# Substitutions in a minibinder against a CheW-like domain

The target is a CheW-like domain-containing protein from Gemmatimonadota, possibly just one domain of it. Its binding site combines strands and loops, with hydrophobic and charged side chains close together.

Target sequence: MKGYLLVRSEGKSYGLPVGRVLEVGDATEVLSIPRKLPAVRGLTPLRGRLVPLIHLGAFLSGRPAPAVEGVLTVVLVELAGKQVAFEVDDADAVVREEPLPVPRGQTLPWAAGVAERESGLVPILDLDALGDRI

Starting minibinder, 83 residues: MKAIITRLGSNYVVQISDGDILYIFVVYPDEVEPYGVYRNGEEIEGFMDLDLDIDEVDFDESSPTSPEVREEIRRRLREALSR

Backbone model:
């Protein structure tokens, strides 16, 4: 299936390749584990398996996951043969369009392409590149 | 070596500390997954090269698990490590 799932993290929009999205759901239980990557909150149960829970915006910017309360919206993705849950502010719609190439001169090392939206360019994440960083 | 057992959903996470080394196992109802080995928060290679003797591990009495569950988890970890 072609397209991308629009998500938001820390007020910014991103596209997740829909072929790599397994589920949009909620995380209600998180076990913190010691990790060098500060955007990783820990492990969370999804679909009967435990997966790493990673705050998307914090991960992309190299910051710690912010303090959290309540139920977290997550997107379960396949990443380098593993499953991880990206925490997002919300997951909106699937857009069935091919992304455009990243414009020359843009600094988007984790983007596989961009989508033109009325709000501007939306990066479409390169999940293979992100998987190398986990 | 001390261990902490945490129930997470229908599964158990077993964290075993040995100095600056942390071993993590996930105990599912039907399998044991050697999740990873970490030094100071960084995953290190060679889970299968572990010299971990599960019978020397002391479970923390503050763990929210019954003695029966703790003994079953020890048995399953011992079996997994001897394969």
């Amino acid at each position: 299936m072609k397209g991308y799932l629009l998500v938001r993290s820390e007020g910014k929009s991103y596209g997740l390749p829909v072929g790599r999205v397994l589920e949009v759901g909620d995380a209600t239980e998180v076990l913190s584990i010691p990790r060098k990557l500060p955007a990783v909150r820990g492990l969370t149960p999804l679909r009967g398996r435990l997966v790493p829970l990673i705050h998307l915006g914090a991960f992309l910017s190299g910051r710690p996951a912010p303090a959290v309360e309540g139920v977290l919206t997550v997107v379960l993705v396949e990443l380098a043969g593993k499953q991880v849950a990206f925490e997002v502010d919300d997951a909106d719609a699937v857009v069935r369009e091919e992304p455009l190439p990243v414009p020359r001169g843009q600094t988007l090392p984790w983007a596989a392409g961009v989508a033109e939206r009325e709000s501007g360019l939306v990066p479409i994440l390169d999940l293979d590149a992100l998987g190398d960083r986990i | 070596m001390k261990a902490i057992i945490t129930r997470l959903g229908s599964n158990y996470v077993v964290q075993i500390s040995d100095g600056d080394i942390l071993y993590i196992f996930v105990v599912y109802p039907d399998e044991v997954e050697p999740y990873g080995v970490y030094r100071n928060g960084e995953e290190i290679e060679g889970f299968m090269d572990l010299d971990l003797d599960i019978d020397e591990v002391d479970f923390d009495e503050s763990s929210p698990t019954s003695p029966e569950v703790r003994e079953e988890i020890r048995r399953r970890l011992r079996e997994a490590l001897s394969r």

On the target, the strands supply L43, P45, R49 and L50, while the loops supply G48 and the stretch from E29 to K36. The binder meets them mainly with its own strands. All structures and binding outcomes here come from prediction, and none has been measured. Each round modifies the best design so far, and substitutions are carried forward only where stated.

## Round 1: L8R/Y35I

Binder L8 nestles among target E29, L31, L43, P45 and L50, and binder Y35 also touches L43. Where L8R/Y35I is made, predicted affinity falls steeply. No reliable bound arrangement emerges. Burying a charge among leucines is a likely cause, though Y35I may contribute.

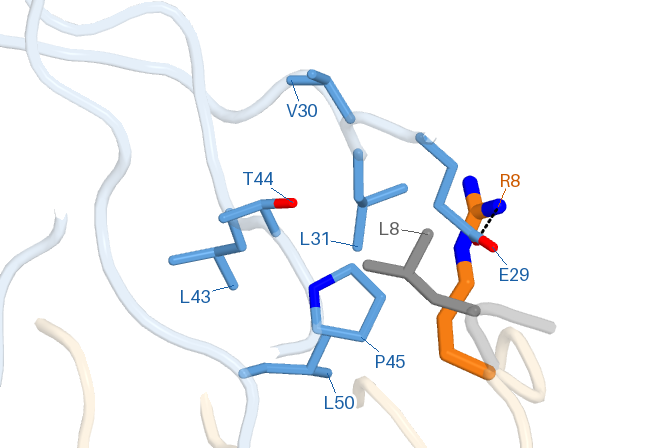
L8R beside target L31, L43, P45 and L50, with the old side chain gray, the new one orange and target residues blue. Dashes in these pictures mark polar contacts in a single prediction; a bond that most other predictions lack is treated as absent in the text.

## Round 2: L8Y/E31D

Binder L8 occupies that largely hydrophobic patch, while binder E31 forms a salt bridge with target R49. Introducing L8Y/E31D is predicted to lower binding greatly. The binder cannot be placed with confidence. Tyrosine may be too bulky for the patch, and the shorter aspartate may reach R49 less easily.

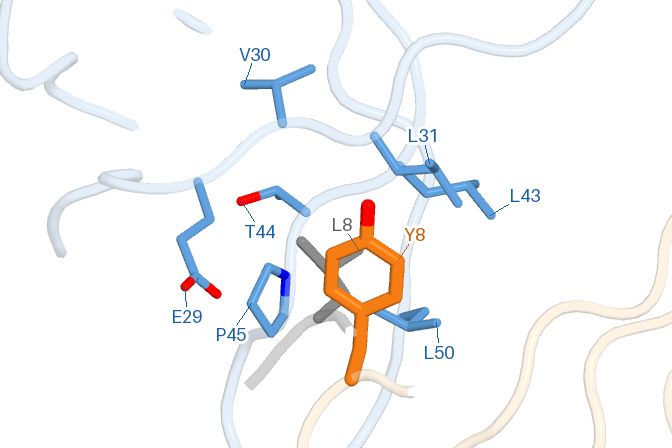
L8Y among target E29, L31, L43, P45 and L50.

## Round 3: I24N/Y28E

Binder I24 rests against target I33. Binder Y28 lies along target R49 and hydrogen-bonds to the L50 backbone. Per the model, binding after I24N/Y28E moves sharply downward. There is no trustworthy complex to inspect, but both substitutions plausibly remove useful nonpolar surface.

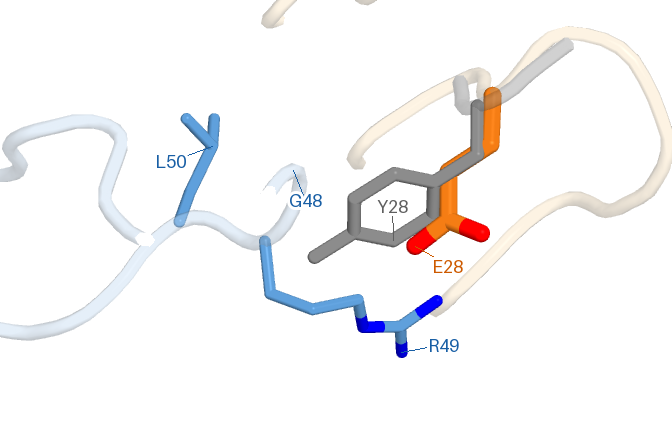
Y28E, overlaid on the earlier design's pose, near target G48, R49 and L50.

## Round 4: V13E/Q15R

On the binder's second strand, V13 contacts target L31, and Q15 grazes L31 and P34. As I read the prediction, V13E/Q15R is a large loss for binding. No convincing docked structure results. Pressing a carboxylate against leucine is probably costly, although this round cannot separate the substitutions.

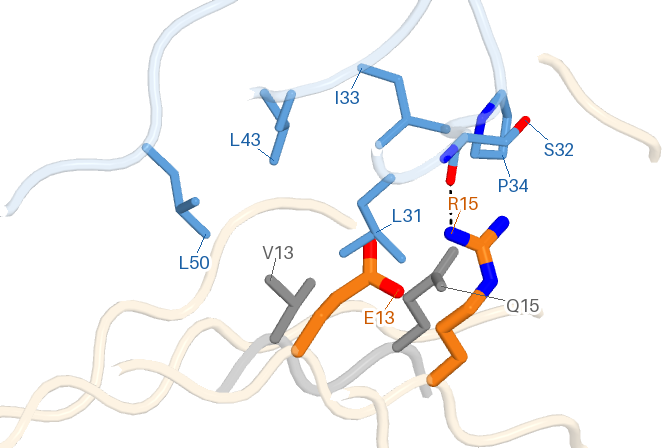
V13E and Q15R near target L31, S32, I33 and P34.

## Round 5: Q15R/V26I

Binder Q15 only brushes target L31 and P34, while V26, on the binder's third strand, touches target L50. The computed binding verdict for Q15R/V26I: improved. R15 now lies against L31, and I26 reaches target L43 as well as L50.

Isoleucine's extra carbon may fill a gap, and arginine's long stem offers nonpolar surface, so either could explain the gain. The result also points toward V13E as the trouble in round 4. Both substitutions are carried forward.

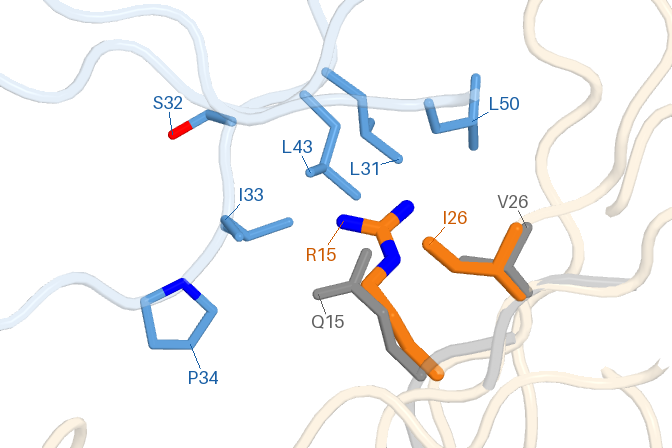
V26I and Q15R with target L31, P34, L43 and L50.

## Round 6: E42V/E71A

Binder loop residue E42 pairs with target K36 in the starting design, but has no lasting contact in the best design so far. Neither does E71, in the binder's helix. The E42V/E71A variant is predicted to bind about equally well. Neither new side chain engages the target, which probably explains the indifference. The pair is not kept.

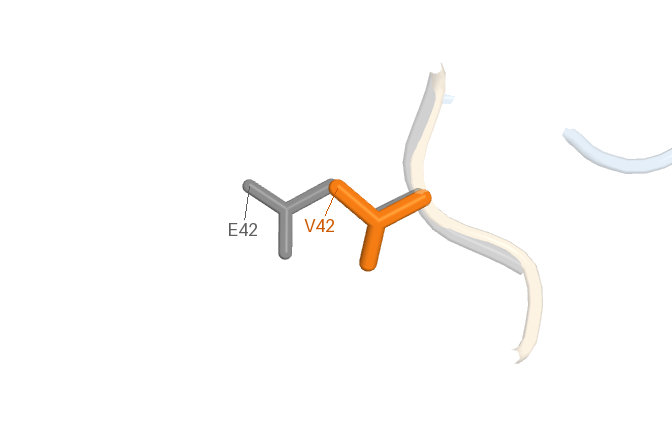
E42V, with no target residue near enough to show.

## Round 7: G36S/Y38W

On the binder's fourth strand, G36 has no regular target partner, and Y38 leans on target P34. Where G36S/Y38W is made, modelled affinity climbs. W38 spreads across target P34, R35 and K36, while S36 remains out of contact. Binder I24 also gains P34, and binder E43 settles against K36.

The larger ring likely covers this loop better, though serine could help by steadying the strand. Both substitutions are carried forward.

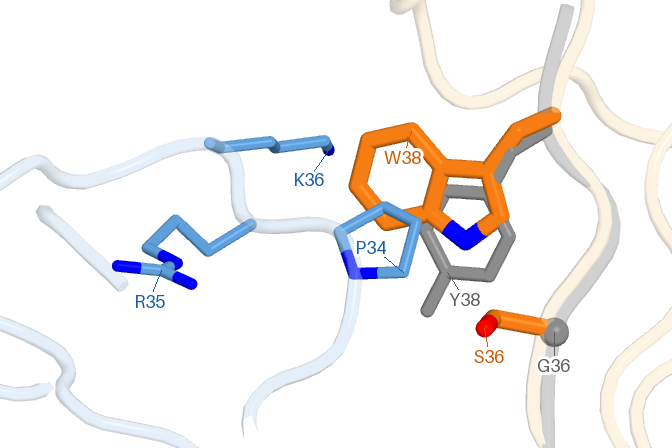
Y38W and G36S with target P34, R35 and K36.

## Round 8: I24L/E43Q

Binder I24 touches target I33 and P34, and binder E43 makes a salt bridge with target K36. Introducing I24L/E43Q is expected to leave binding essentially intact. L24 keeps the same partners, and Q43 touches K36 without the charge pairing. Binder R15 gains a hydrogen bond to the target S32 backbone, while binder Y35 loses target I33. The salt bridge seems dispensable, or the changes offset each other. Neither substitution is kept.

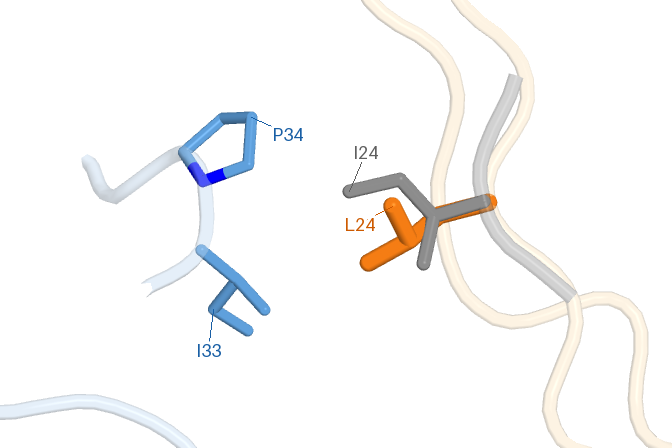
I24L beside target I33 and P34.

## Round 9: N11M/W38Y

Binder N11 hydrogen-bonds to the target G48 backbone and touches L50, while binder W38 covers target P34 through K36. Per the model, binding after N11M/W38Y moves far downward.

M11 touches target P45, G48, R49 and L50 but lacks the hydrogen bond. Y38 retains only P34, bonding to its backbone. Binder L8 loses target L43 and P45, and binder G9 loses its backbone hydrogen bond to target E29. Methionine may gain contacts at its neighbors' expense, compounding the loss of the larger ring.

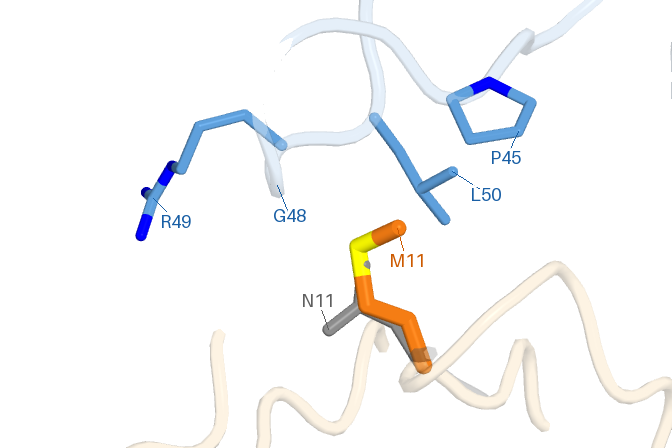
N11M with target P45, G48, R49 and L50.

## Round 10: I24N/I26V

Binder I24 meets target I33 and P34, and binder I26 spans target L43 and L50. I read I24N/I26V as a loss for predicted binding. N24 merely skims P34, and V26 no longer reaches L43. Both changes thin the third strand's hydrophobic face, the likely reason for the decline.

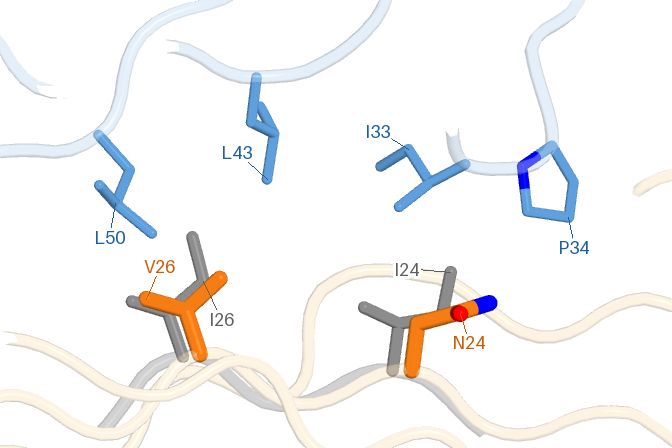
I26V and I24N opposite target I33, P34, L43 and L50.

## Round 11: S10T/N11I

Binder loop residue S10 grazes target G48, while binder N11 bonds to that residue's backbone and contacts L50. The predicted verdict on binding with S10T/N11I: worsened. T10 makes no lasting contact, and I11 touches target R49 and L50 without the hydrogen bond. Binder R15 gains a bond to the target S32 backbone, but binder L8 and G9 lose the same contacts as in round 9. That repetition suggests N11 helps position this turn.

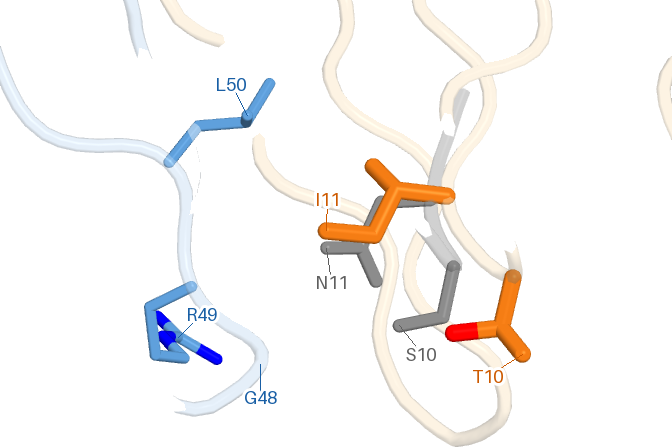
N11I and S10T near target G48, R49 and L50.

## Round 12: I26Y/W38Q

Binder I26 sits against target L43 and L50, and binder W38 against P34, R35 and K36. Next to the best design so far, the I26Y/W38Q variant is predicted to bind far worse. Y26 keeps both leucines, but Q38 offers only a hydrogen bond to the P34 backbone. Binder N11 loses its bond to target G48, and binder I24 loses target I33 and P34. Tyrosine may wedge the surfaces apart while glutamine uncovers the loop.

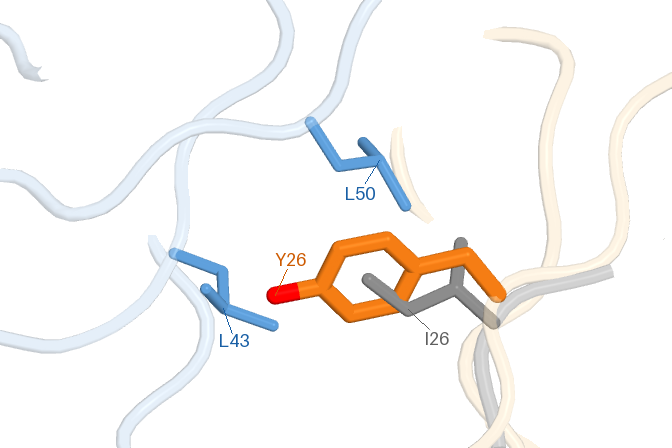
I26Y against target L43 and L50.

## Round 13: L8V/N11Q

Binder L8 contacts target E29, L31, L43, P45 and L50, and binder N11 engages target G48 and L50. Where L8V/N11Q is made, computed affinity slips. Q11 preserves asparagine's contacts, including the hydrogen bond, whereas V8 loses E29 and L43. Valine's shorter reach is the likelier cause.

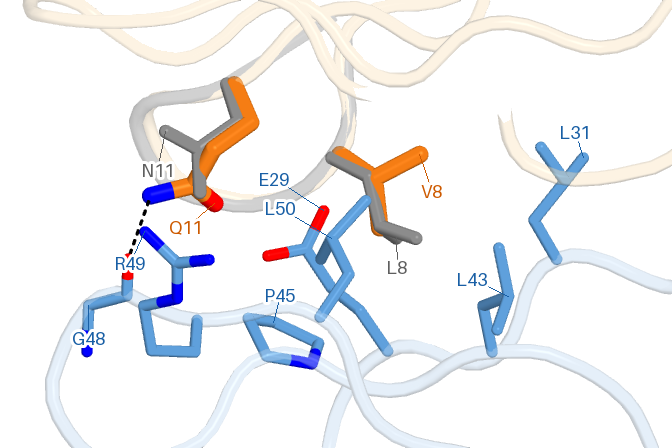
L8V and N11Q with target E29, L31, L43, G48 and L50.

## Round 14: S10T/E31V

Binder S10 lightly touches target G48, and binder E31 pairs with target R49. Introducing S10T/E31V is predicted to leave binding about the same. T10 still brushes G48, and V31 hardly reaches R49. This salt bridge appears to add little, perhaps because water competes for both charges. Tolerance of S10T also implicates N11I in round 11. The pair is not kept.

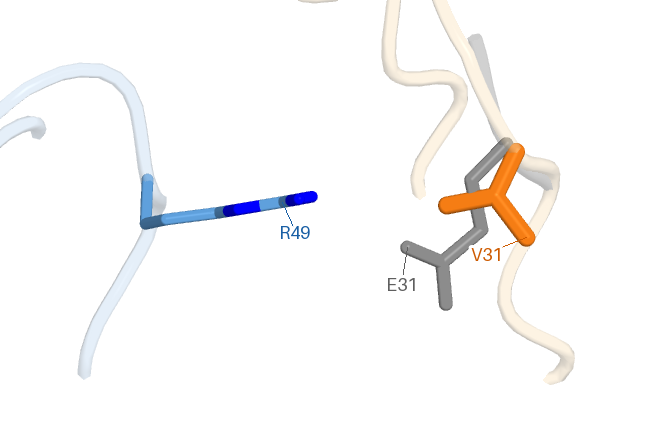
E31V beside target R49.

## Round 15: Y28W/E31W

Binder Y28 and E31 both engage target R49, and Y28 also hydrogen-bonds to the target L50 backbone. Per the model, binding after Y28W/E31W moves steeply downward. W28 touches R49 and L50 without that bond, and W31 finds no stable partner. Binder N11 loses its bond to target G48, and binder I26 loses target L43. Since position 31 tolerates valine, Y28W is the stronger suspect, though bulk at either position could interfere.

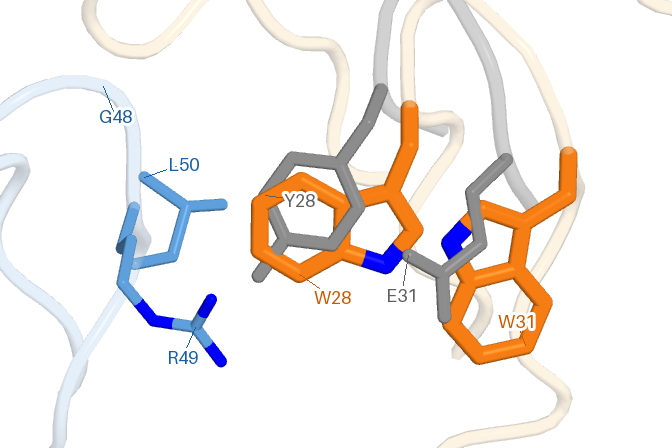
Y28W and E31W near target G48, R49 and L50.

## Round 16: L8V/I26V

Binder L8 and I26 share target L43 and L50 as partners. To my eye, the prediction makes L8V/I26V a loss for binding. Both valines keep L50, but neither reaches L43, and V8 also loses target E29. Hydrophobic character apparently needs enough length to fill the space.

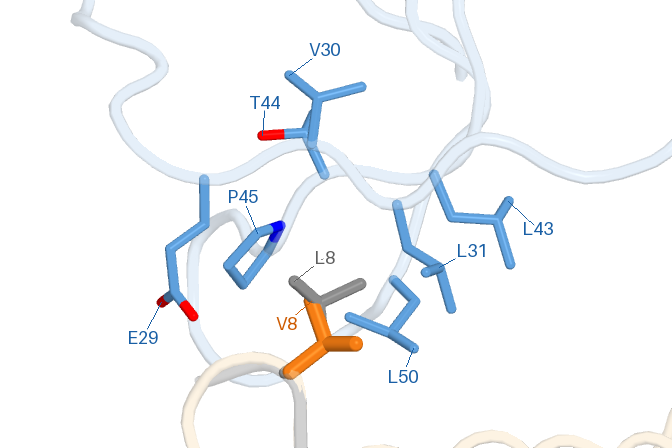
L8V among target E29, L31, L43, P45 and L50.

## Round 17: I24F/W38E

Binder I24 and W38 together cover the target loop from I33 to K36. The modelled binding verdict for I24F/W38E: greatly worsened. F24 retains only I33. Binder E38 and E43 form salt bridges with target R35, but E43 loses its bridge to K36. Binder L22 and Y35 lose P34 and I33, respectively. The new charge pairs seem a poor exchange for close packing.

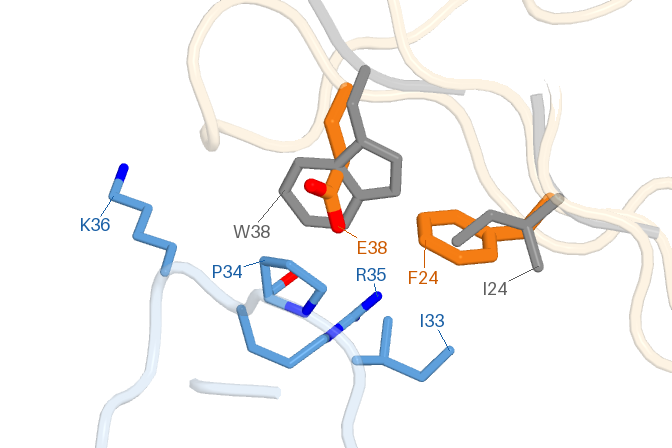
W38E and I24F along target I33, P34, R35 and K36.

## Round 18: L8Y/I24M

Binder L8 sits amid the target's leucines, and binder I24 contacts target I33 and P34. Next to the best design so far, the L8Y/I24M variant is expected to bind far worse. Its placement is too uncertain for contacts to explain why. The echo of round 2 suggests crowding by tyrosine, leaving methionine's effect unknown.

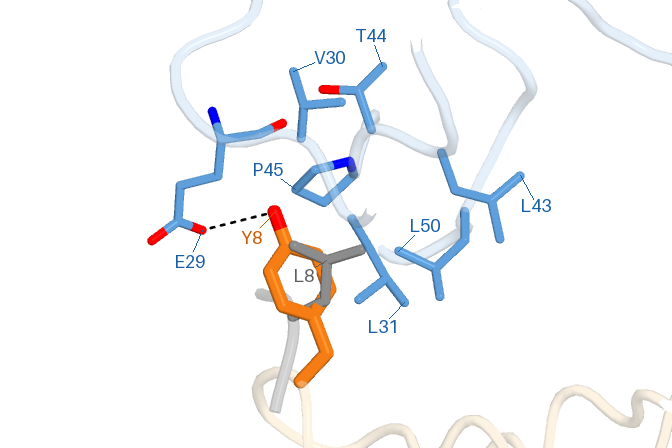
L8Y with target L31, L43, P45 and L50.

## What this target wants from a binder

The best design overall carries Q15R/V26I/G36S/Y38W, from rounds 5 and 7. It is predicted to bind far better than the start, with a confidently modelled interface.

Final sequence: MKAIITRLGSNYVVRISDGDILYIFIVYPDEVEPYSVWRNGEEIEGFMDLDLDIDEVDFDESSPTSPEVREEIRRRLREALSR

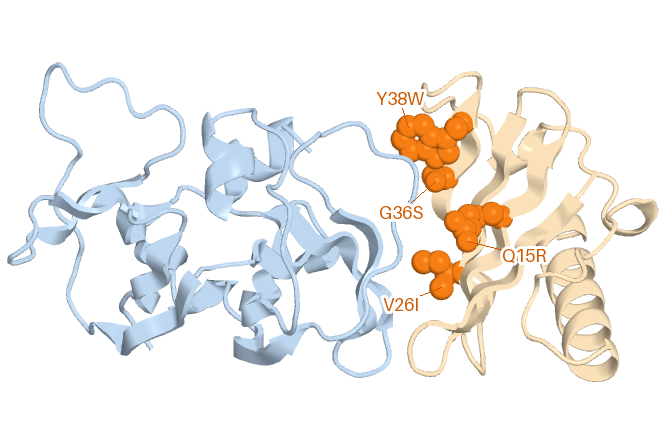
The final complex, with the target pale blue, the binder pale orange and side chains that differ from the start as orange spheres.

Because substitutions come in pairs, preferences at single positions remain inferences. Over target L31, L43, P45 and L50, the predictions favor closely fitted aliphatic side chains: binder L8, V13 and I26, with R15 alongside. Over the target loop from I33 to K36, they favor tryptophan at binder position 38, accompanied by S36, and isoleucine or leucine at 24. They also favor keeping binder N11 and Y28, which hydrogen-bond to the target backbone at G48 and L50.

The salt bridges from binder E31 and E43 appear less important. The predictions argue against charge at binder positions 8 and 13, tyrosine or valine at 8 and 26, asparagine at 24, nonpolar replacements at 11, glutamate or tryptophan at 28, and smaller side chains at 38.